# Fitting a helical minibinder to a PAS domain

How do you cover an oily patch of protein when it is surrounded by charges? That is the problem posed by our target, a PAS domain S-box protein from Salinarimonadaceae. Its site mixes phenylalanines and leucines, which favor burial, with arginines and carboxylates, which need water or a polar partner.

Here is the target: MTVVGHVSRFAEDLNTTVLVTDTDFSAAGPKILYANPAVEALTGHPRESVIGRSPKILQGKATSPFTRKAMSAALRSGRPFHTCVTNYRADGSPYLCELDIRPLRNADGEIEAYISFEREVERRRVRARPGENTRYRPVDPGLEDEARNQLAGLDVFSTPLD

And here is our starting binder, 65 residues in three helices: MKLSAKDRQVLKSILRVLLRWNPSAARELIRRVARRLTDPEEAEEHAKEFEKIFKEVEEEIEEEE

In silico complex, binder last:
Amino acid sequence: MTVVGHVSRFAEDLNTTVLVTDTDFSAAGPKILYANPAVEALTGHPRESVIGRSPKILQGKATSPFTRKAMSAALRSGRPFHTCVTNYRADGSPYLCELDIRPLRNADGEIEAYISFEREVERRRVRARPGENTRYRPVDPGLEDEARNQLAGLDVFSTPLD
Amino acid sequence: MKLSAKDRQVLKSILRVLLRWNPSAARELIRRVARRLTDPEEAEEHAKEFEKIFKEVEEEIEEEE
Repeated sequence: MTVVGHVSRFAEDLNTTVLVTDTDFSAAGPKILYANPAVEALTGHPRESVIGRSPKILQGKATSPFTRKAMSAALRSGRPFHTCVTNYRADGSPYLCELDIRPLRNADGEIEAYISFEREVERRRVRARPGENTRYRPVDPGLEDEARNQLAGLDVFSTPLD
Repeated sequence: MKLSAKDRQVLKSILRVLLRWNPSAARELIRRVARRLTDPEEAEEHAKEFEKIFKEVEEEIEEEE
């Protein structure tokens, strides 16, 4: 099973956008190997249209060259990278995109792909609560406090399989 | 369903982000995976792995506070 096969097992039905890219850092940039269906609502691109293309197609004049350089450096060194960038939808409209990118490694410990998570955020106009990002809030926020309490006692681990 | 070492790596990566971004989705994903496991002993091993990820994320959140 390919790395894409392993990712799609868990990510296909998520409402969070998940991408997988190769490790090609040439000028053409990495190519998207997988995108779950959530990419369509976030970006306006059909998922099949982004496969084989670089995530750079979502970037434009407002995307910071400093952030692109920092991302490349972190990823080449094998570190996760977490940031917010301006991306552009298929219709050209801009949006703030929170990115979390992590390496996926083969059995030899070498990076074979990157998995990335994306969501739309907006700048906060009021002070963040503890544990929240101080500058950005998600456009469709989750319930962080509820999940922390419930995950400490995950019922799935206490329930036997039939 | 059996979880390979690669499946576990991928699932951990997804859970680290979902526990911060959409905790309800993380819970549902864990429930889906657990329902498909066929070996109760393997299910307990994975529960320990998920609990470790949860504690790591919780510590990271507390450090930001």

Every structure and every change in binding that follows comes from computation, with nothing measured at the bench. We compare each mutant with the parent, meaning the best design up to that point. Replacements are always in the binder.

## 1. L29->F/A47->E

With L29->F/A47->E, predicted binding is about the same. On helix 2, leucine 29 rests against target F10, and the larger phenylalanine reaches target L14 too. On helix 3, glutamate gives up alanine's contact with target F157. The binder shifts, its R36 pairing with target D13 while its N-terminus leaves target F10. Gains and losses may cancel, and we keep the parent.

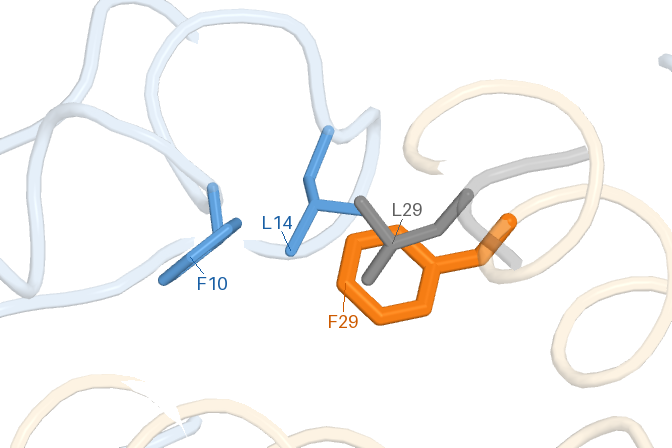
L29->F beside target F10 and L14, with the old side chain gray, the new one orange and target residues blue. Dashes in these pictures mark polar contacts in a single prediction; only those that persist from model to model count as bonds in the text.

## 2. V17->P/F50->I

V17->P/F50->I makes predicted binding far weaker. Valine 17, in helix 1, lies against target D100 and F117; proline keeps only F117. In helix 3, isoleucine merely grazes target F157, where phenylalanine sits firmly. Proline lacks the backbone hydrogen a helix needs, so it is a natural suspect, but either replacement could contribute.

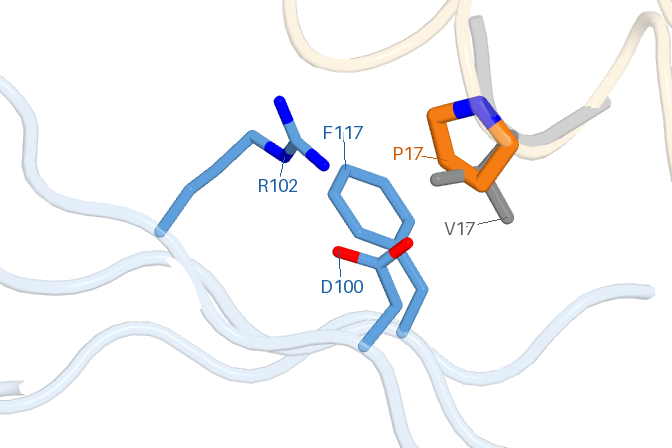
V17->P with target D100, R102 and F117.

## 3. A47->L/E65->S

Predicted binding is stronger for A47->L/E65->S. Alanine 47 sits against target F157, whereas leucine only brushes F157 and L161. At the binder's C-terminus, serine meets target P130 just as glutamate does. Elsewhere, binder R16 and I30 lose their packing against target R102 and F157, respectively. These contacts do not explain the gain, but this mutant becomes the parent.

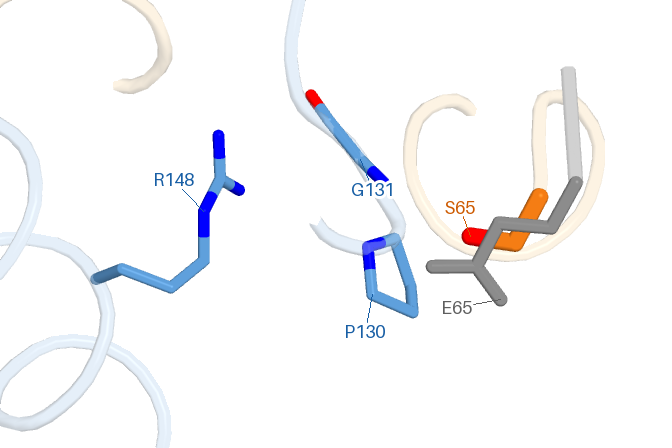
E65->S near target P130, G131 and R148.

## 4. L18->Q/L29->Y

Next comes L18->Q/L29->Y, and predicted binding hardly moves. Glutamine 18, in helix 1, preserves leucine's contact with target L14 and adds a hydrogen bond to target T16. Tyrosine 29 stays on target F10, bonds to its backbone and reaches target L14 as the binder shifts. New hydrogen bonds may only repay the cost of taking polar groups out of water. The parent stays.

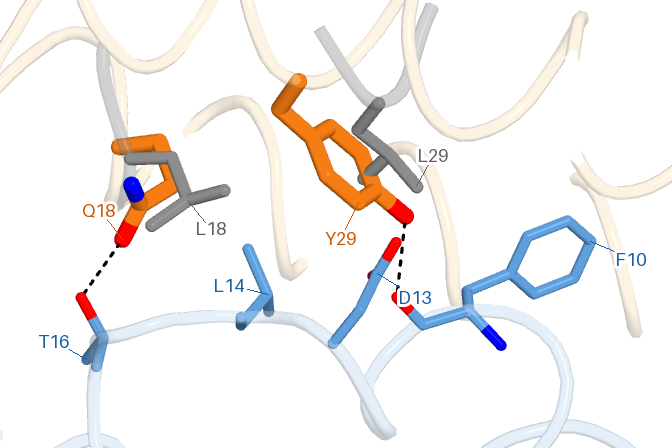
L18->Q/L29->Y among target F10, D13, L14 and T16.

## 5. W21->Y/R27->L

For W21->Y/R27->L, predicted binding is much weaker. In the parent, W21 ends helix 1 by spreading across target T16, E98, F117, E118 and R119, while R27 on helix 2 touches target L154. The mutant cannot be placed reliably, so its contacts are unknown. Tyrosine's smaller ring plausibly fails to cover that broad surface, though we cannot separate this from losing the arginine.

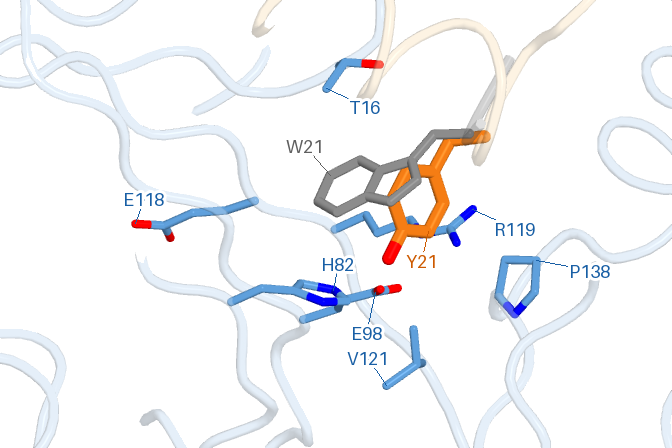
W21->Y laid onto the parent's pose, with target residues including T16, E98, E118 and R119.

## 6. L29->Y/I30->E

L29->Y/I30->E weakens predicted binding sharply. The binder adopts a different pose, with position 29 moving from target F10 to target G153 and L154. Isoleucine 30 contacts target V156 in the parent; glutamate finds no lasting partner. Since mutant 4 tolerates the same tyrosine, suspicion falls on putting a charge at this hydrophobic position in helix 2.

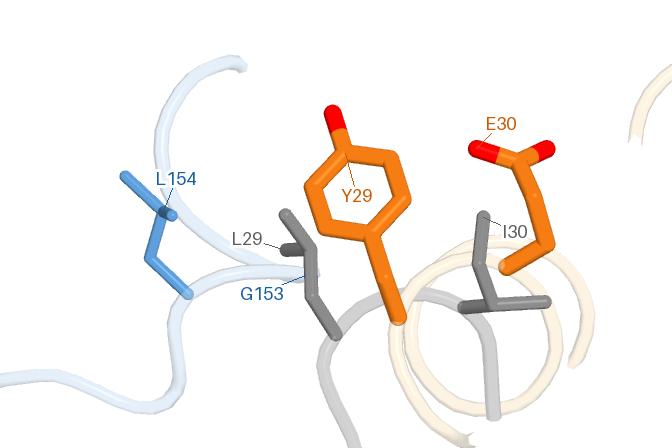
L29->Y/I30->E near target G153 and L154, with the parent laid onto the new pose.

## 7. D7->N/V10->P

Now take D7->N/V10->P: predicted binding is far weaker. Both positions are in helix 1. The parent's D7 hydrogen-bonds to target H6 and forms a salt bridge with target R9, while its V10 nestles among target H6, V7 and L104. No dependable pose emerges for the mutant. Asparagine removes the charge and proline probably distorts the helix, so we have competing explanations.

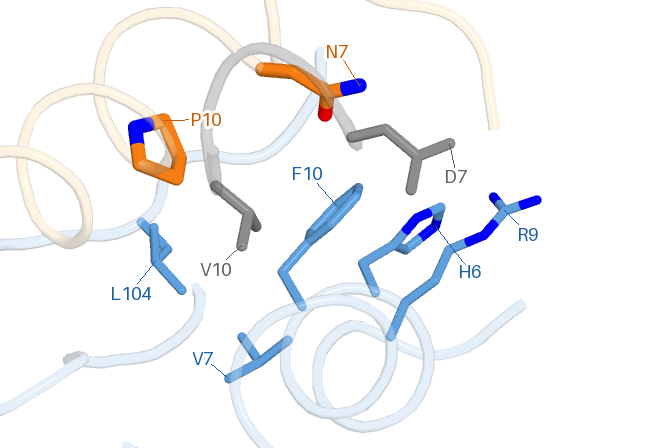
D7->N/V10->P superimposed on the parent's pose, beside target H6, V7, R9, F10 and L104.

## 8. L3->K/R16->K

The pair L3->K/R16->K also gives much weaker predicted binding. Leucine 3, in the opening loop, leans on target F10, whereas arginine 16 in helix 1 only skims target R102. Where the mutant sits is uncertain. Arginine to lysine preserves charge, so trading a hydrophobic neighbor of target F10 for a charged one seems the likelier cause.

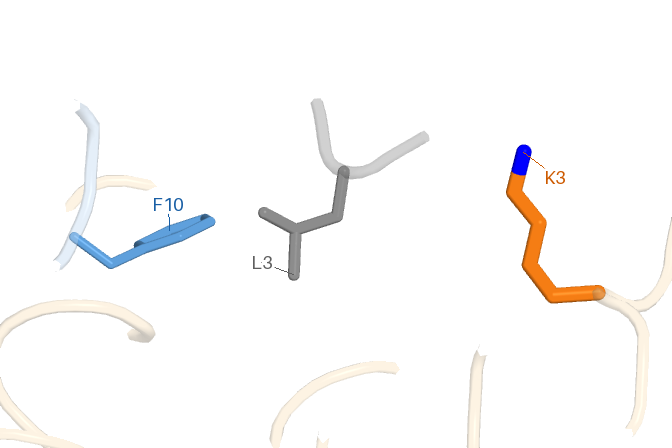
L3->K beside target F10, with the mutant laid onto the parent's pose.

## 9. V10->L/P23->M

Predicted binding becomes far weaker with V10->L/P23->M. The parent's valine fits against target H6, V7 and L104, and its proline, at the start of helix 2, meets target A147. We get no trustworthy placement for the mutant. Leucine may be too long for the valine's niche, or removing proline may alter how helix 2 begins.

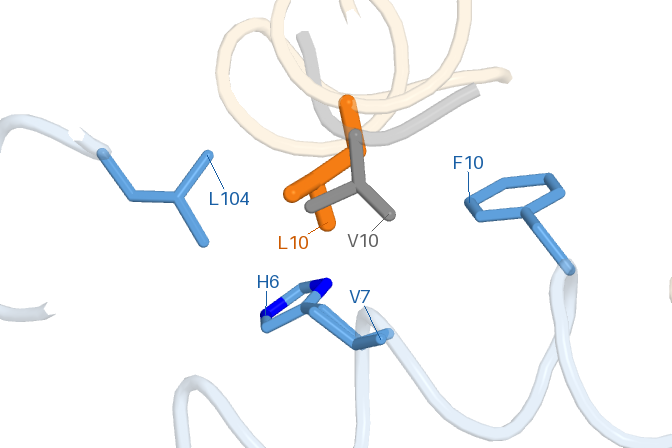
V10->L with target H6, V7, F10 and L104.

## 10. L19->Q/F54->K

L19->Q/F54->K yields stronger predicted binding. Leucine 19 in helix 1 grazes target L151, and phenylalanine 54 in helix 3 lies against target L154 and F157. Neither polar successor holds a steady contact, but binder W21 gains a hydrogen bond to target E98. Apparently those hydrophobic contacts near the target's C-terminus are dispensable, and the benefit may be indirect. We carry both replacements forward.

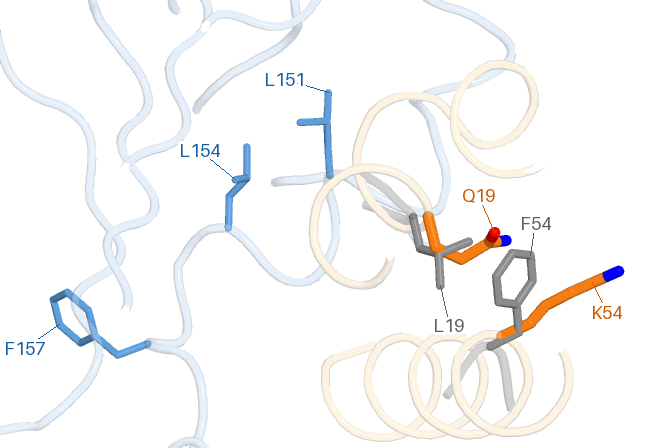
L19->Q/F54->K with target L151, L154 and F157.

## 11. S13->V/R36->K

With S13->V/R36->K, predicted binding is stronger again. Serine 13, midway along helix 1, lightly touches target R102, L104, I115 and F117. Valine settles against R102 and F117 as the pose shifts, its methyl groups suiting the arginine's hydrocarbon stem and the aromatic ring. Position 36 in helix 2 has no persistent contact before or after. Valine is therefore the likelier contributor, although it is never tested alone. This is our new parent.

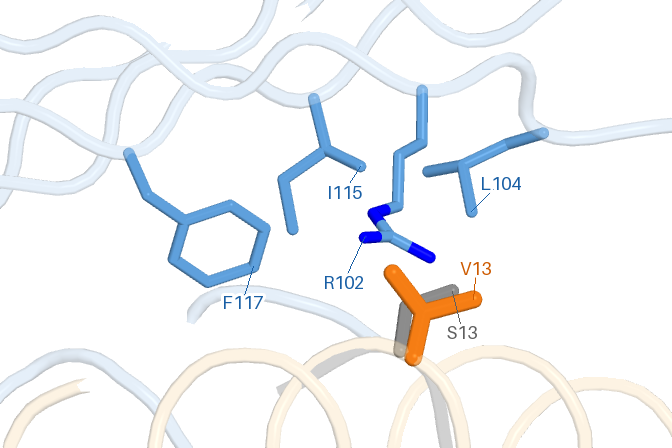
S13->V among target R102, L104, I115 and F117.

## 12. D7->S/V17->L

D7->S/V17->L leaves predicted binding much weaker. Serine hydrogen-bonds to target H6 and R9 but cannot reproduce aspartate's salt bridge to R9. At position 17, leucine retains target F117 and exchanges target R102 for D100. The binder shifts, its R20 pairs with target D100 but approaches the like charge of R102, and its W21 loses touch with D100. Lost charge, added bulk or both could be responsible.

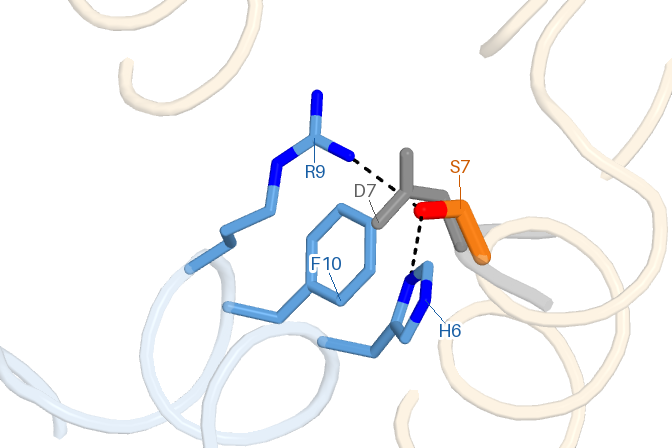
D7->S beside target H6, R9 and F10.

## 13. E64->R/S65->A

E64->R/S65->A makes no appreciable difference to predicted binding. At the end of helix 3, glutamate 64 has no regular partner, and arginine just brushes target A152 and G153. Alanine 65 drops serine's faint contact with target G131. Although the shifted pose adds a hydrogen bond from binder S24 to target D145, there is no net gain, and we retain the parent.

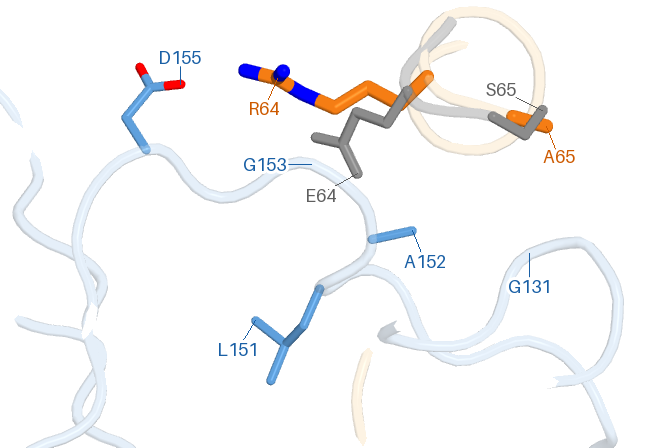
E64->R/S65->A near target G131, L151, A152, G153 and D155.

## 14. V10->W/E64->K

Far weaker predicted binding follows V10->W/E64->K. Tryptophan keeps valine's contacts with target H6, V7 and L104 and adds V3 and E112, but loses F10. The binder moves, and its K6 loses a hydrogen bond to the backbone of target R105. Position 64 stays unengaged. The large ring probably pushes helix 1 out of place: touching more residues need not mean fitting better.

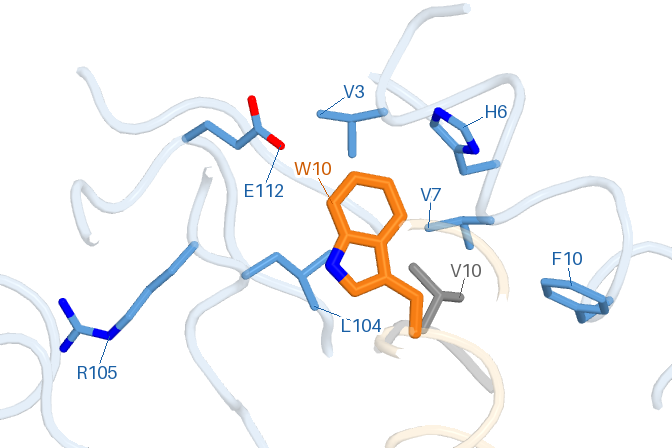
V10->W among target residues including H6, F10, L104, R105 and E112.

## 15. V10->K/I14->A

For V10->K/I14->A, predicted binding is again far weaker. The parent's V10 occupies its largely nonpolar niche, and its I14, one helical turn along, covers target I115 and F117. The mutant has no reliable bound arrangement. Lysine would bring charge and length into the niche while alanine would leave a gap, and either could unsettle the helix.

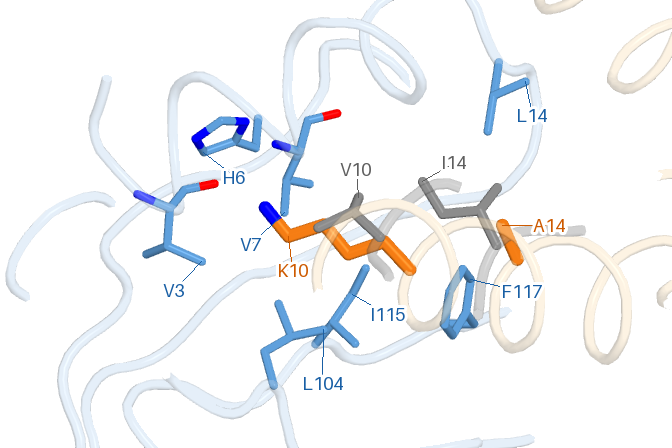
V10->K/I14->A laid onto the parent's pose, with target residues including H6, V7, L104, I115 and F117.

## 16. K2->F/I61->M

K2->F/I61->M greatly weakens predicted binding. In the opening loop, lysine 2 scarcely reaches target R9, while phenylalanine makes a backbone hydrogen bond to it. In helix 3, methionine loses isoleucine's contact with target G131. The pose shifts, but these modest peripheral changes do not account for so large a loss.

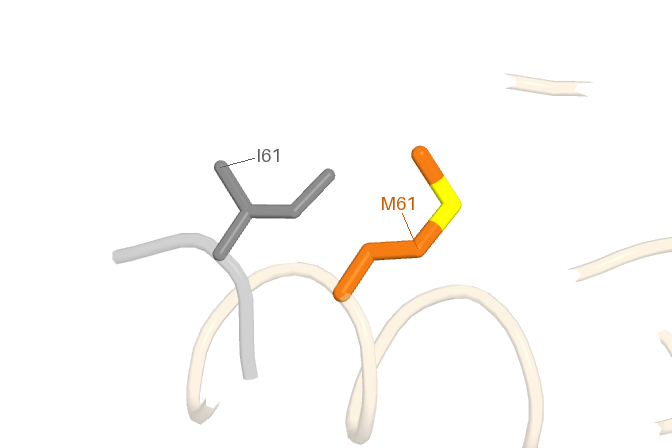
I61->M with the parent laid onto the new pose and no target residue near enough to draw.

## 17. R16->L/R32->H

Predicted binding is weaker with R16->L/R32->H. Leucine removes a positive charge near target R102, yet makes only glancing contact there. On helix 2, histidine gives up arginine's light touches on target F10, D13 and L14. The binder shifts, and its I14 comes away from target I115. Any relief from repulsion seems outweighed by poorer packing, so the parent stands.

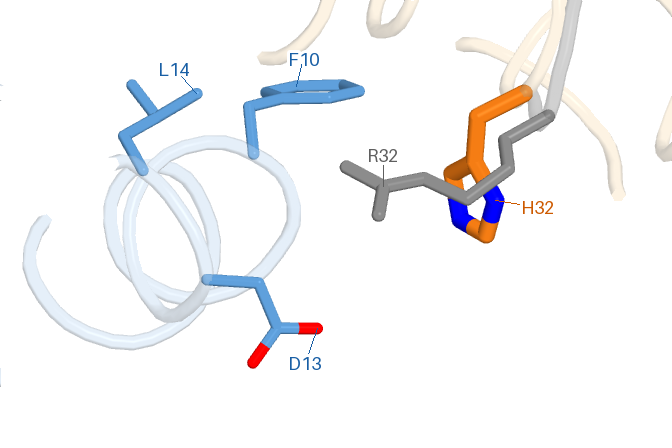
R32->H with target F10, D13 and L14.

## What this target wants

The best design is mutant 11, which carries S13->V/L19->Q/R36->K/A47->L/F54->K/E65->S relative to the start. Its predicted binding is far stronger than the starting binder's, and its interface is modelled with confidence.

Here is its sequence: MKLSAKDRQVLKVILRVLQRWNPSAARELIRRVARKLTDPEEAEEHLKEFEKIKKEVEEEIEEES

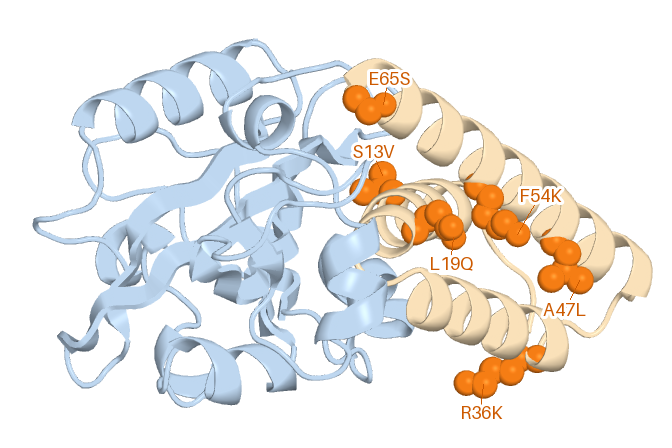
The final complex, with the target pale blue, the binder pale orange and side chains that differ from the start as orange spheres.

The predictions favor an interface carried by helix 1, with compact, branched hydrophobic side chains along its center. Binder V10 fits among target H6, V7, F10 and L104, while binder V13, I14 and V17 gather around target F117. At one end, a broad aromatic, binder W21, covers the target's strands and hydrogen-bonds to E98. At the other, binder D7 and K6 supply opposite charges to target R9 and E112. Nonpolar binder residues L3, L11, L29 and V33 surround target F10. Positions 19 and 54, by contrast, can be polar.

Because replacements come in pairs, the warnings are inferences. The predictions argue against proline within helix 1, extra bulk at positions 10 and 17, smaller side chains at 14 and 21, charge at 3, 10 or 30, and loss of the carboxylate at 7. They favor an intact helix whose oily face fits closely, with complementary charges at its edge.